The target is the UBX domain of putative plant UBX domain-containing protein 15 from Arabidopsis thaliana. The site is a helical surface with flanking loops and part of a strand.

Target sequence: DRSVVCSISVRFPNGRRKQRKFLKSEPVQLLWSFCYSHMDESDNKAFKLVQAIPGASKTLDYGAEASFDQYGIANSIISVT

Starting antibody Fv: VH: QVQLQESGPGLVKPSETLSLTCTVSGFSVSDNNWHWVRQAPGKGLEWLGVIKSSGSTSYNTPFTSRLTISVDTSKNQFSLKLSSVTAADTAVYYCARLIRFYFDHWGQGTLVTVSS VL: EIVLTQSPDFQSVTPKEKVTITCRASQSLFLDLHWYQQKPDQSPKLLIKHVSQSASGIPSRFSGSGSGTDFTLTINSLEAEDAATYYCQQHYYKSATFGQGTKLEIK

The predicted pose of the binder on its target:
Amino acid sequence: DRSVVCSISVRFPNGRRKQRKFLKSEPVQLLWSFCYSHMDESDNKAFKLVQAIPGASKTLDYGAEASFDQYGIANSIISVT
Amino acid sequence: QVQLQESGPGLVKPSETLSLTCTVSGFSVSDNNWHWVRQAPGKGLEWLGVIKSSGSTSYNTPFTSRLTISVDTSKNQFSLKLSSVTAADTAVYYCARLIRFYFDHWGQGTLVTVSS
Amino acid sequence: EIVLTQSPDFQSVTPKEKVTITCRASQSLFLDLHWYQQKPDQSPKLLIKHVSQSASGIPSRFSGSGSGTDFTLTINSLEAEDAATYYCQQHYYKSATFGQGTKLEIK
Repeated sequence: DRSVVCSISVRFPNGRRKQRKFLKSEPVQLLWSFCYSHMDESDNKAFKLVQAIPGASKTLDYGAEASFDQYGIANSIISVT
Repeated sequence: QVQLQESGPGLVKPSETLSLTCTVSGFSVSDNNWHWVRQAPGKGLEWLGVIKSSGSTSYNTPFTSRLTISVDTSKNQFSLKLSSVTAADTAVYYCARLIRFYFDHWGQGTLVTVSS
Repeated sequence: EIVLTQSPDFQSVTPKEKVTITCRASQSLFLDLHWYQQKPDQSPKLLIKHVSQSASGIPSRFSGSGSGTDFTLTINSLEAEDAATYYCQQHYYKSATFGQGTKLEIK
């Protein structure tokens, strides 16, 4: 059901791309956990998530206490930097 | 190296306020999420609460009326105050850092006994 | 609130045996399930993060697995120094919780 599910596409530094569906009501922390789980131990440093916007970029707030819907990134393309 | 060290009185009287400080070395206290966890003798770990780098706090439900966590950036410390203590609050208290949703650094713990 | 229930509460084990400890969550978790070892009079030590990733310096005999609500910590070929209490932990939204613990003792 697209009314309750969103899709996030993630681009990793090594060029890999992964997509995952989340419930819109789930906390955005799960995006961070998803990204971390797909990085090897040598890449286990502090990293940033950046939403690509035409002509600009937005760095995501690691500590945000919001759902995907409340945060406003449903169906986004995110880069790990 | 990041190091965490709890300090404070080891004995607190019933009904008074338990007050502990965690001194942080190697990282700025203002750039991380800092937690308190306790463990009563012979019992399991119990999460108490967090103060985040933003300054916002979140407390485990049983403690919301009694617990305050705060930061002193000038001393690179964060602190716990738990009011109206009883013998049930006797425990080893740990400060800890949460990163990527797990605790990667813990203090050594300090025993606080609540007794007359 | 997410409750984590470990099994068993206690197990007496013989060195070189395979040991399995389970953690069941009251609701489905993604990958935010982590395991700690705590020896007597010591602080907890991170063993496994995000279900199956070993923390730095952890012996290869420790492994984690699971998904959804059911997670497992496995010790292949137990050693005497592995006698300890083991905890699972999750963080979801605004709070963290720990399982009640599993104590392993050497026979």

Binder residues are marked VH or VL, all others belong to the target, and numbering is sequential along each chain. Each mutant is built on, and compared with, the best design so far, called the template. However plausible, the structures and binding effects here are computed predictions, not measurements.

True or false: compared with the start, isoleucine in place of VL Tyr93 changes binding very little.

Prediction: False; binding improves. The starting antibody cannot be placed reliably on the target, whereas this mutant rests its CDR-L3 isoleucine against Pro27 and hydrogen-bonds through that residue's backbone to Gln29. The smaller, nonpolar side chain may suit the proline ring. This becomes the template.

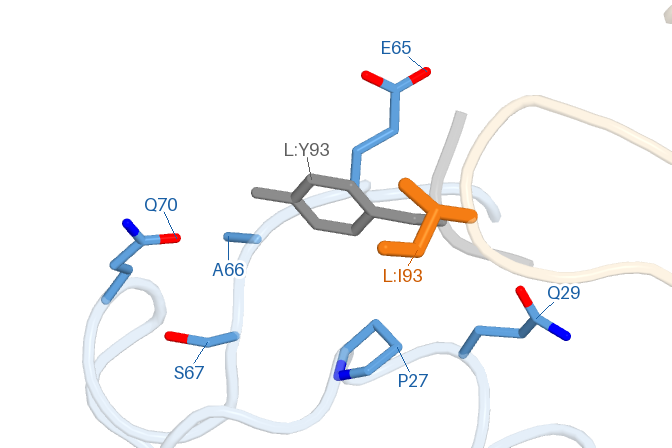
Isoleucine (orange) in place of VL Tyr93 (gray), with target residues including Pro27, Gln29 and Glu65 in blue. In every panel, a dashed line is a polar contact in that particular model; the text follows the consensus of the predictions, so the two can differ.

What happens to binding with tryptophan in place of both VL Phe30 and VL Gln53?

Prediction: It gets much weaker. In the template, VL Phe30 in CDR-L1 nestles against Arg20, Phe22, Leu30 and Phe34, while VL Gln53 in CDR-L2 hydrogen-bonds to the backbone of Tyr36 and Ser37. The mutant has no dependable placement; either bulky ring could be responsible.

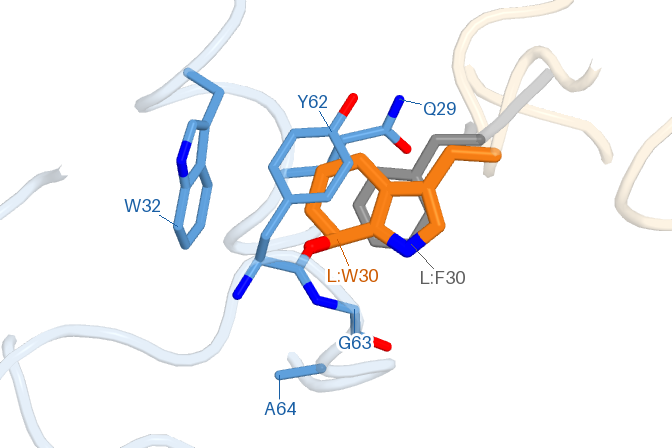
Tryptophan in place of VL Phe30, with the old binder overlaid on the new pose, and target Gln29, Trp32 and Tyr62.

Is the effect on affinity of glycine in place of VL Phe30 positive, negative, or null?

Prediction: Negative. Glycine removes the ring covering the largely hydrophobic patch around Leu30 and Phe34, and the pose becomes uncertain. This template seems to depend on that packing, or on a less flexible loop.

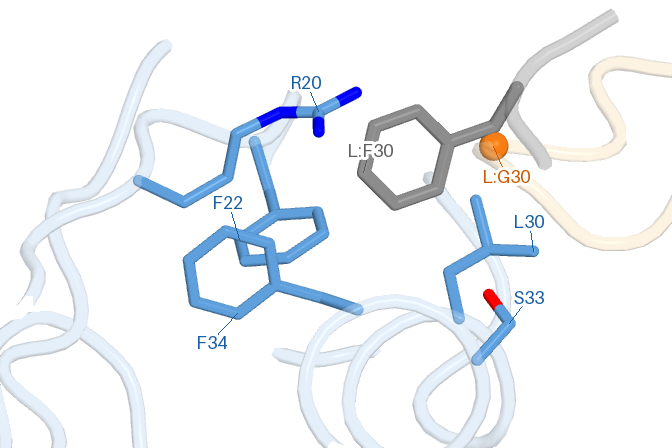
Glycine in place of VL Phe30, with target Arg20, Phe22, Leu30 and Phe34.

Does leucine in place of VH Lys52, VH Phe101 and VL Tyr92, plus glycine in place of VL Phe30, weaken the interaction?

Prediction: Yes, greatly. The edits remove the salt bridge from VH Lys52 to Glu65 and strip out aromatic rings, including VH Phe101 against Gln29, Trp32 and Tyr36, and VL Tyr92 against Pro27. No reliable pose remains, and no single edit can be blamed.

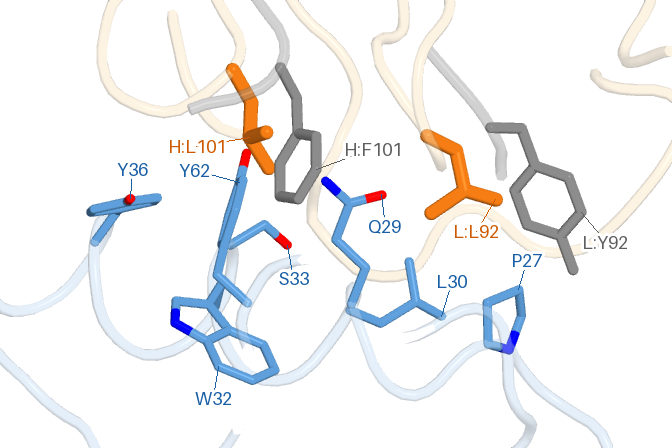
Leucine in place of VH Phe101 and VL Tyr92, with target Pro27, Gln29, Trp32 and Tyr36.

True or false: phenylalanine in place of VL Ile93 changes binding very little.

Prediction: False; binding deteriorates. The isoleucine's contacts with Pro27 and Gln29 give way to an uncertain pose. As with the original tyrosine, an aromatic ring appears to fit poorly in these surroundings.

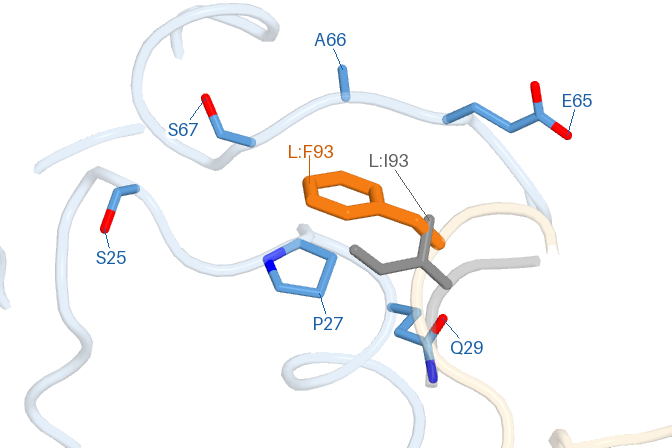
Phenylalanine in place of VL Ile93, with target Pro27, Gln29 and Glu65.

What happens to binding with asparagine in place of VL Asp32?

Prediction: It gets much weaker. The CDR-L1 aspartate hydrogen-bonds to Gln29 and Ser33. Asparagine is similar in size but loses the charge and trades an acceptor for a donor, which may upset that pairing. The mutant's own contacts are too uncertain to read.

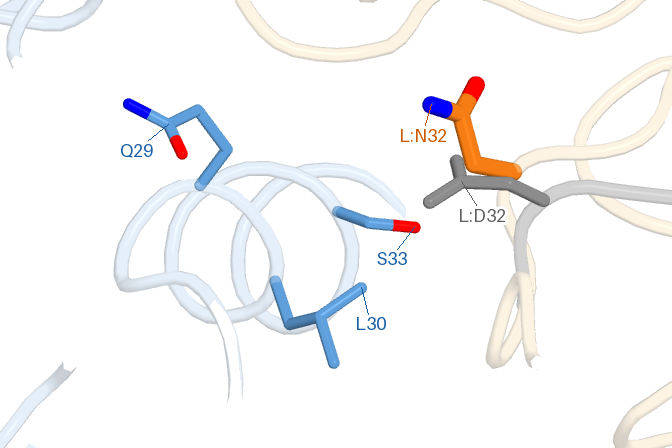
Asparagine in place of VL Asp32, with target Gln29, Leu30 and Ser33.

Is the effect of arginine in place of VH Ile99, with valine in place of VL Leu31, positive, negative, or null?

Prediction: Positive. VL Val31 keeps the leucine's contact with Ser33 and adds Ser37. In CDR-H3, isoleucine only grazes Tyr62, and arginine only grazes Asn44, Lys45 and Ala46. VH Phe101 gains packing against Ser33 and Tyr62, although hydrogen bonds to Tyr62 and Tyr36 are lost elsewhere. A closer fit along the helix may explain the gain. Both edits enter the template.

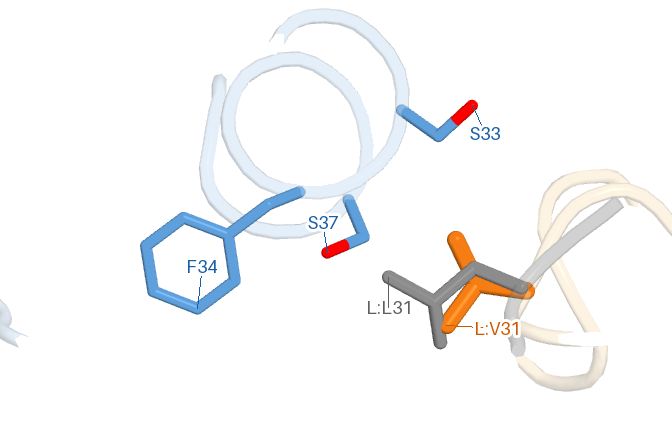
Valine in place of VL Leu31, with target Ser33, Phe34 and Ser37.

Does leucine in place of VL Tyr92, with phenylalanine in place of VL Ile93, weaken the interaction?

Prediction: Yes, sharply. Both template residues lie against Pro27, and the isoleucine also reaches Glu65 and Gln29. Reshaping them together may spoil the seating of CDR-L3, and no trustworthy pose emerges.

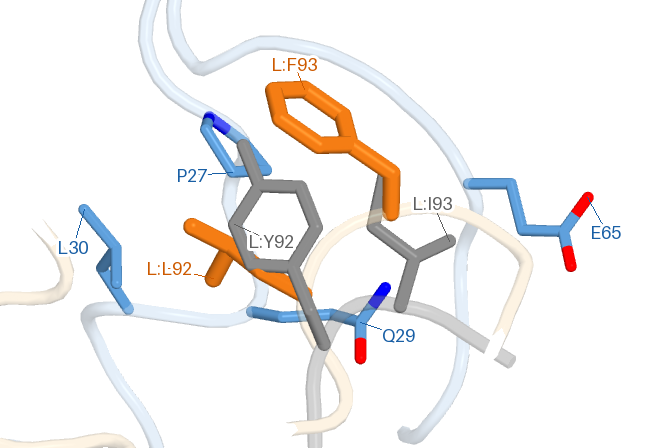
Leucine in place of VL Tyr92 and phenylalanine in place of VL Ile93, with target Pro27, Gln29 and Glu65.

True or false: binding changes very little with tyrosine in place of VH Arg100, aspartate in place of VH Phe101, leucine in place of VL Phe30 and methionine in place of VL Gln53.

Prediction: False; binding deteriorates badly. In the template, VH Arg100 and VL Gln53 hydrogen-bond to the backbone of Lys45 and Ser37, respectively, while both phenylalanines cover the helix. With all these altered and the pose unresolved, the individual effects cannot be separated.

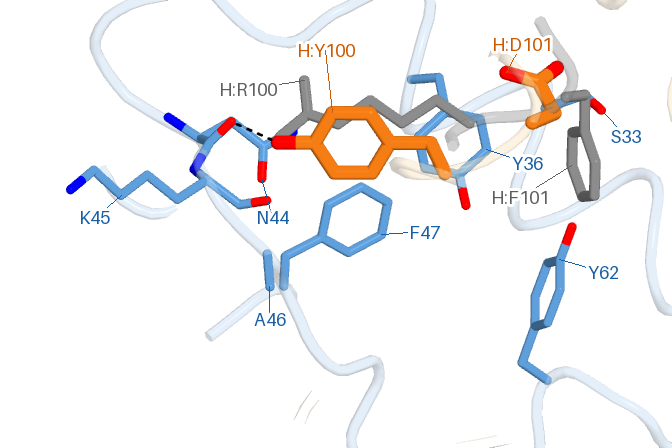
Tyrosine in place of VH Arg100 and aspartate in place of VH Phe101, with target Ser33, Tyr36 and Lys45.

What happens with glycine in place of VL Phe30, asparagine in place of VL Asp32, leucine in place of VL Tyr92 and phenylalanine in place of VL Ile93?

Prediction: Binding improves. The pose shifts. VL Leu92 leaves the tyrosine's partner, Pro27, for Gln29 and Leu30, taking over the backbone hydrogen bond to Gln29 from VL position 93. VL Phe93 lies against Pro27, Gln29 and Glu65. VL Asn32 bonds to Ser33 alone, VL Gly30 merely brushes Arg20 and Leu30, and the VH Lys52 salt bridge disappears.

Each edit fares poorly in earlier mutants, alone or in other company, so they probably accommodate one another in the shifted pose. All four are carried forward.

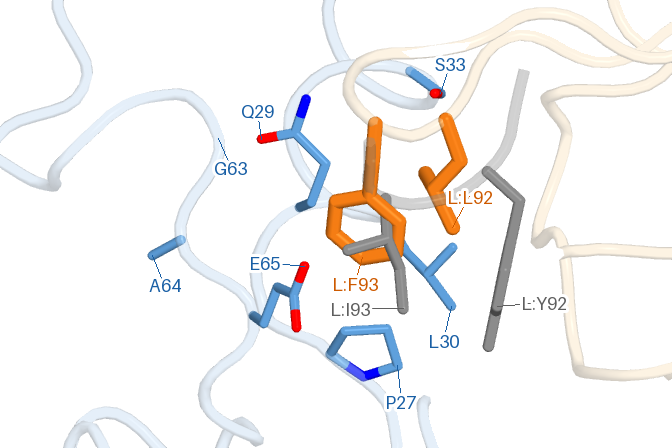
Leucine in place of VL Tyr92 and phenylalanine in place of VL Ile93, with target Pro27, Gln29, Leu30 and Glu65.

Is the effect of tyrosine in place of both VL Gly30 and VL Leu92 positive, negative, or null?

Prediction: Strongly negative. VL Tyr30 covers Arg20, Phe22, Leu30 and Phe34 and hydrogen-bonds to Arg20, but VL Tyr92 returns to Pro27, giving up the leucine's hold on Gln29 and Leu30. That hold may matter more than filling the neighboring patch.

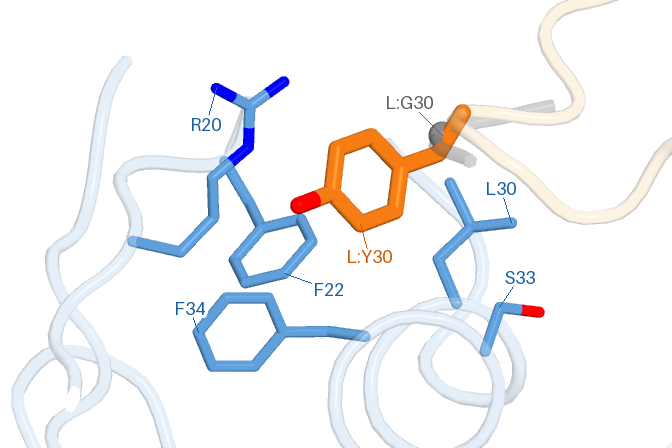
Tyrosine in place of VL Gly30, with target Arg20, Phe22, Leu30 and Phe34.

Does serine in place of both VL Val31 and VL Phe93 weaken the interaction?

Prediction: Yes, severely. Small, polar serines probably cannot replace the valine's packing against Ser33 or the ring's against Pro27, Gln29 and Glu65. The antibody can no longer be positioned with confidence.

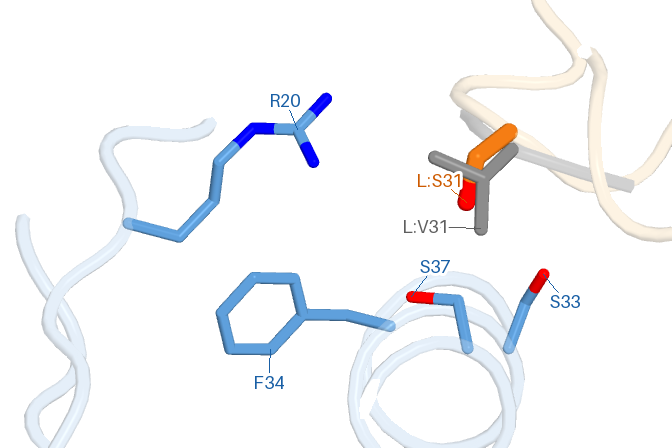
Serine in place of VL Val31, with target Ser33, Phe34 and Ser37.

True or false: asparagine in place of VL Leu92 changes binding very little.

Prediction: False; binding deteriorates greatly. Asparagine only skims Gln29, losing the leucine's packing and backbone hydrogen bond, while CDR-H3 contacts move from Glu41 toward the Asn44 backbone. Since the side chains are similar in size, leucine's nonpolar surface is probably what counts.

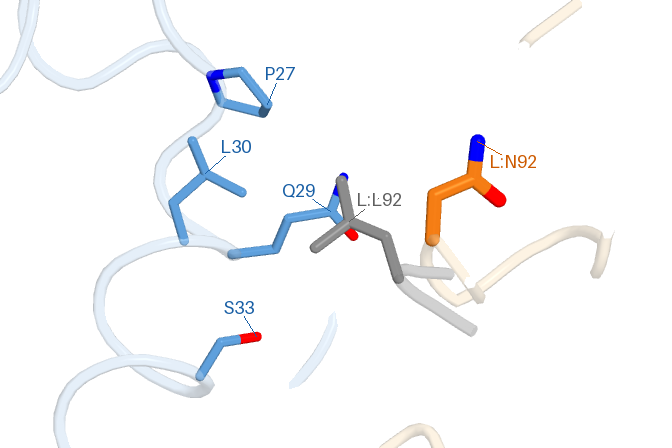
Asparagine in place of VL Leu92, with target Pro27, Gln29 and Leu30.

What happens to binding with aspartate in place of VH Phe101?

Prediction: It improves greatly. The CDR-H3 phenylalanine touches Trp32, Ser33, Tyr36 and Tyr62. Aspartate stays against Tyr36 and hydrogen-bonds to Ser33, whose hydroxyl is a natural partner for a carboxylate. VH Arg99 also gains a bond to the Asp43 backbone, and VL Asn32 settles against Ser33. A specific polar contact seems to outweigh broad aromatic coverage here. The edit joins the template.

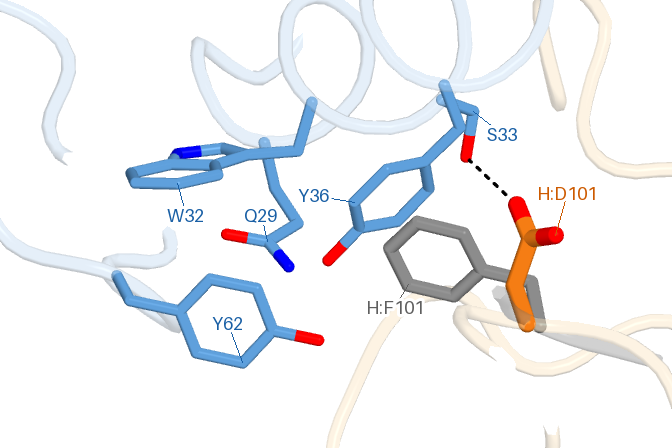
Aspartate in place of VH Phe101, with target Trp32, Ser33, Tyr36 and Tyr62.

Is the effect of methionine in place of VL Leu29, with tryptophan in place of VL Gly30, positive, negative, or null?

Prediction: Strongly negative. Methionine, like leucine, hardly reaches Leu30. Tryptophan adds packing against Arg20, Phe22 and Leu30 and a hydrogen bond to Glu26, but VL Ser28 loses Glu26 and VL Asn32 loses its packing against Ser33. The large ring may displace the rest of CDR-L1.

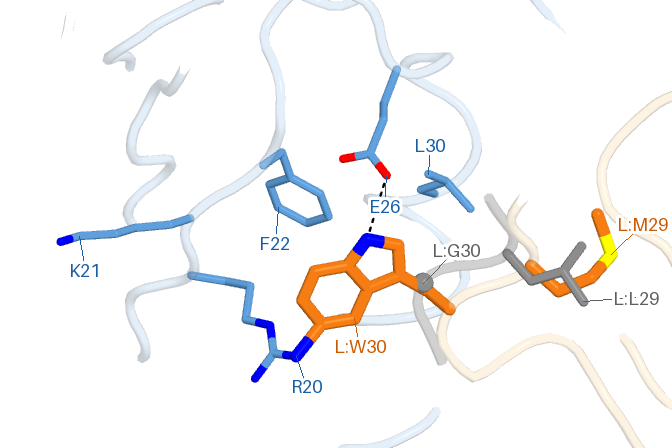
Methionine in place of VL Leu29 and tryptophan in place of VL Gly30, with target Arg20, Phe22, Glu26 and Leu30.

Does phenylalanine in place of VH Arg99 weaken the interaction?

Prediction: No, it is essentially unaffected. Arginine's hydrogen bonds to the Glu41 and Asp43 backbone give way to glancing contact with Glu41 and Asn44. A new bond from VH Arg100 to the Met39 backbone may compensate. The template keeps arginine.

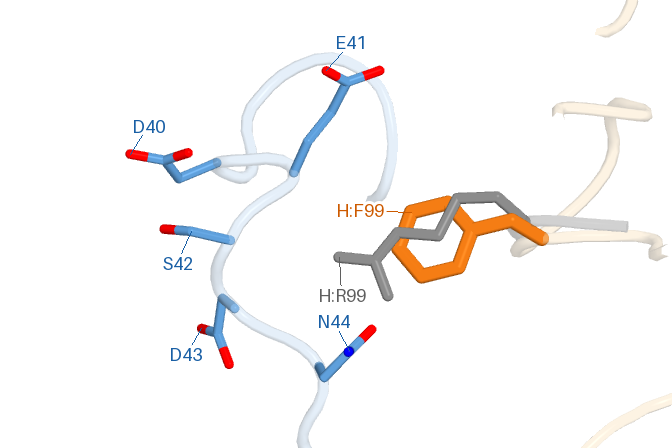
Phenylalanine in place of VH Arg99, with target Glu41, Asp43 and Asn44.

True or false: leucine in place of VH Asp101 changes binding very little.

Prediction: False; binding deteriorates. Leucine sits against Ser33 and Tyr36, but its side chain cannot hydrogen-bond. The neighboring VH arginines lose bonds to the Glu41 and Asp43 backbone, although VH Arg100 gains others to Tyr36 and Met39. Both leucine and phenylalanine trail aspartate, suggesting that its bond to Ser33 matters.

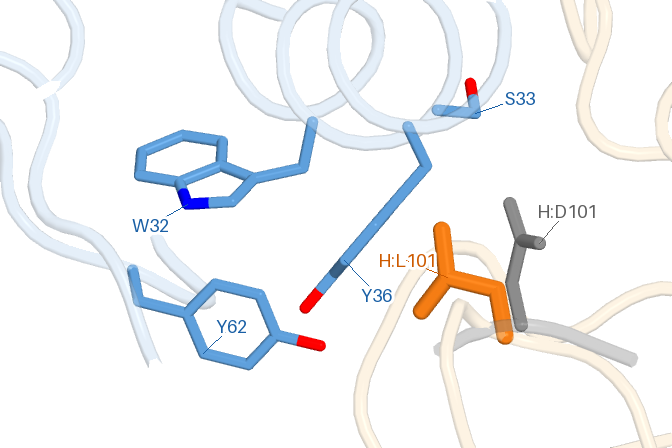
Leucine in place of VH Asp101, with target Ser33, Tyr36 and Tyr62.

The best design overall carries VH Arg99 and Asp101 with VL Gly30, Val31, Asn32, Leu92 and Phe93. It has a confidently modelled interface and is predicted to bind far better than the start.

Final sequence: VH: QVQLQESGPGLVKPSETLSLTCTVSGFSVSDNNWHWVRQAPGKGLEWLGVIKSSGSTSYNTPFTSRLTISVDTSKNQFSLKLSSVTAADTAVYYCARLRRDYFDHWGQGTLVTVSS VL: EIVLTQSPDFQSVTPKEKVTITCRASQSLGVNLHWYQQKPDQSPKLLIKHVSQSASGIPSRFSGSGSGTDFTLTINSLEAEDAATYYCQQHLFKSATFGQGTKLEIK

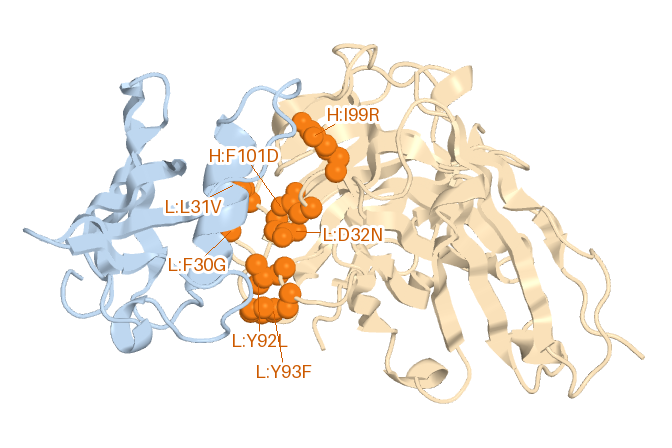
The final complex, with the target pale blue, the binder pale orange and side chains that differ from the start as orange spheres.

The predictions favor a binder that meets Ser33 with short polar side chains, VH Asp101 and VL Asn32, alongside a compact nonpolar VL Val31. They also favor hydrophobic CDR-L3 residues: VL Leu92 against Gln29 and Leu30, and VL Phe93 against Pro27, Gln29 and Glu65. Around this core, VH Arg100 lies along Tyr36 and bonds to the Asp40 and Asp43 backbone, while VH position 99 accepts arginine or phenylalanine. VL Ser28 meets Glu26, VL Lys49 forms a salt bridge with Glu41, and VL His50 and Gln53 contact Ser37, although no mutant isolates their contributions.

In this pose, the predictions argue against asparagine at VL position 92 and nonpolar side chains at VH position 101. Less certainly, because the edits come in pairs, they discourage large rings at VL position 30 and serines at VL positions 31 and 93. Avoid treating these preferences as independent: VL Gly30, Asn32, Leu92 and Phe93 are favored as a set.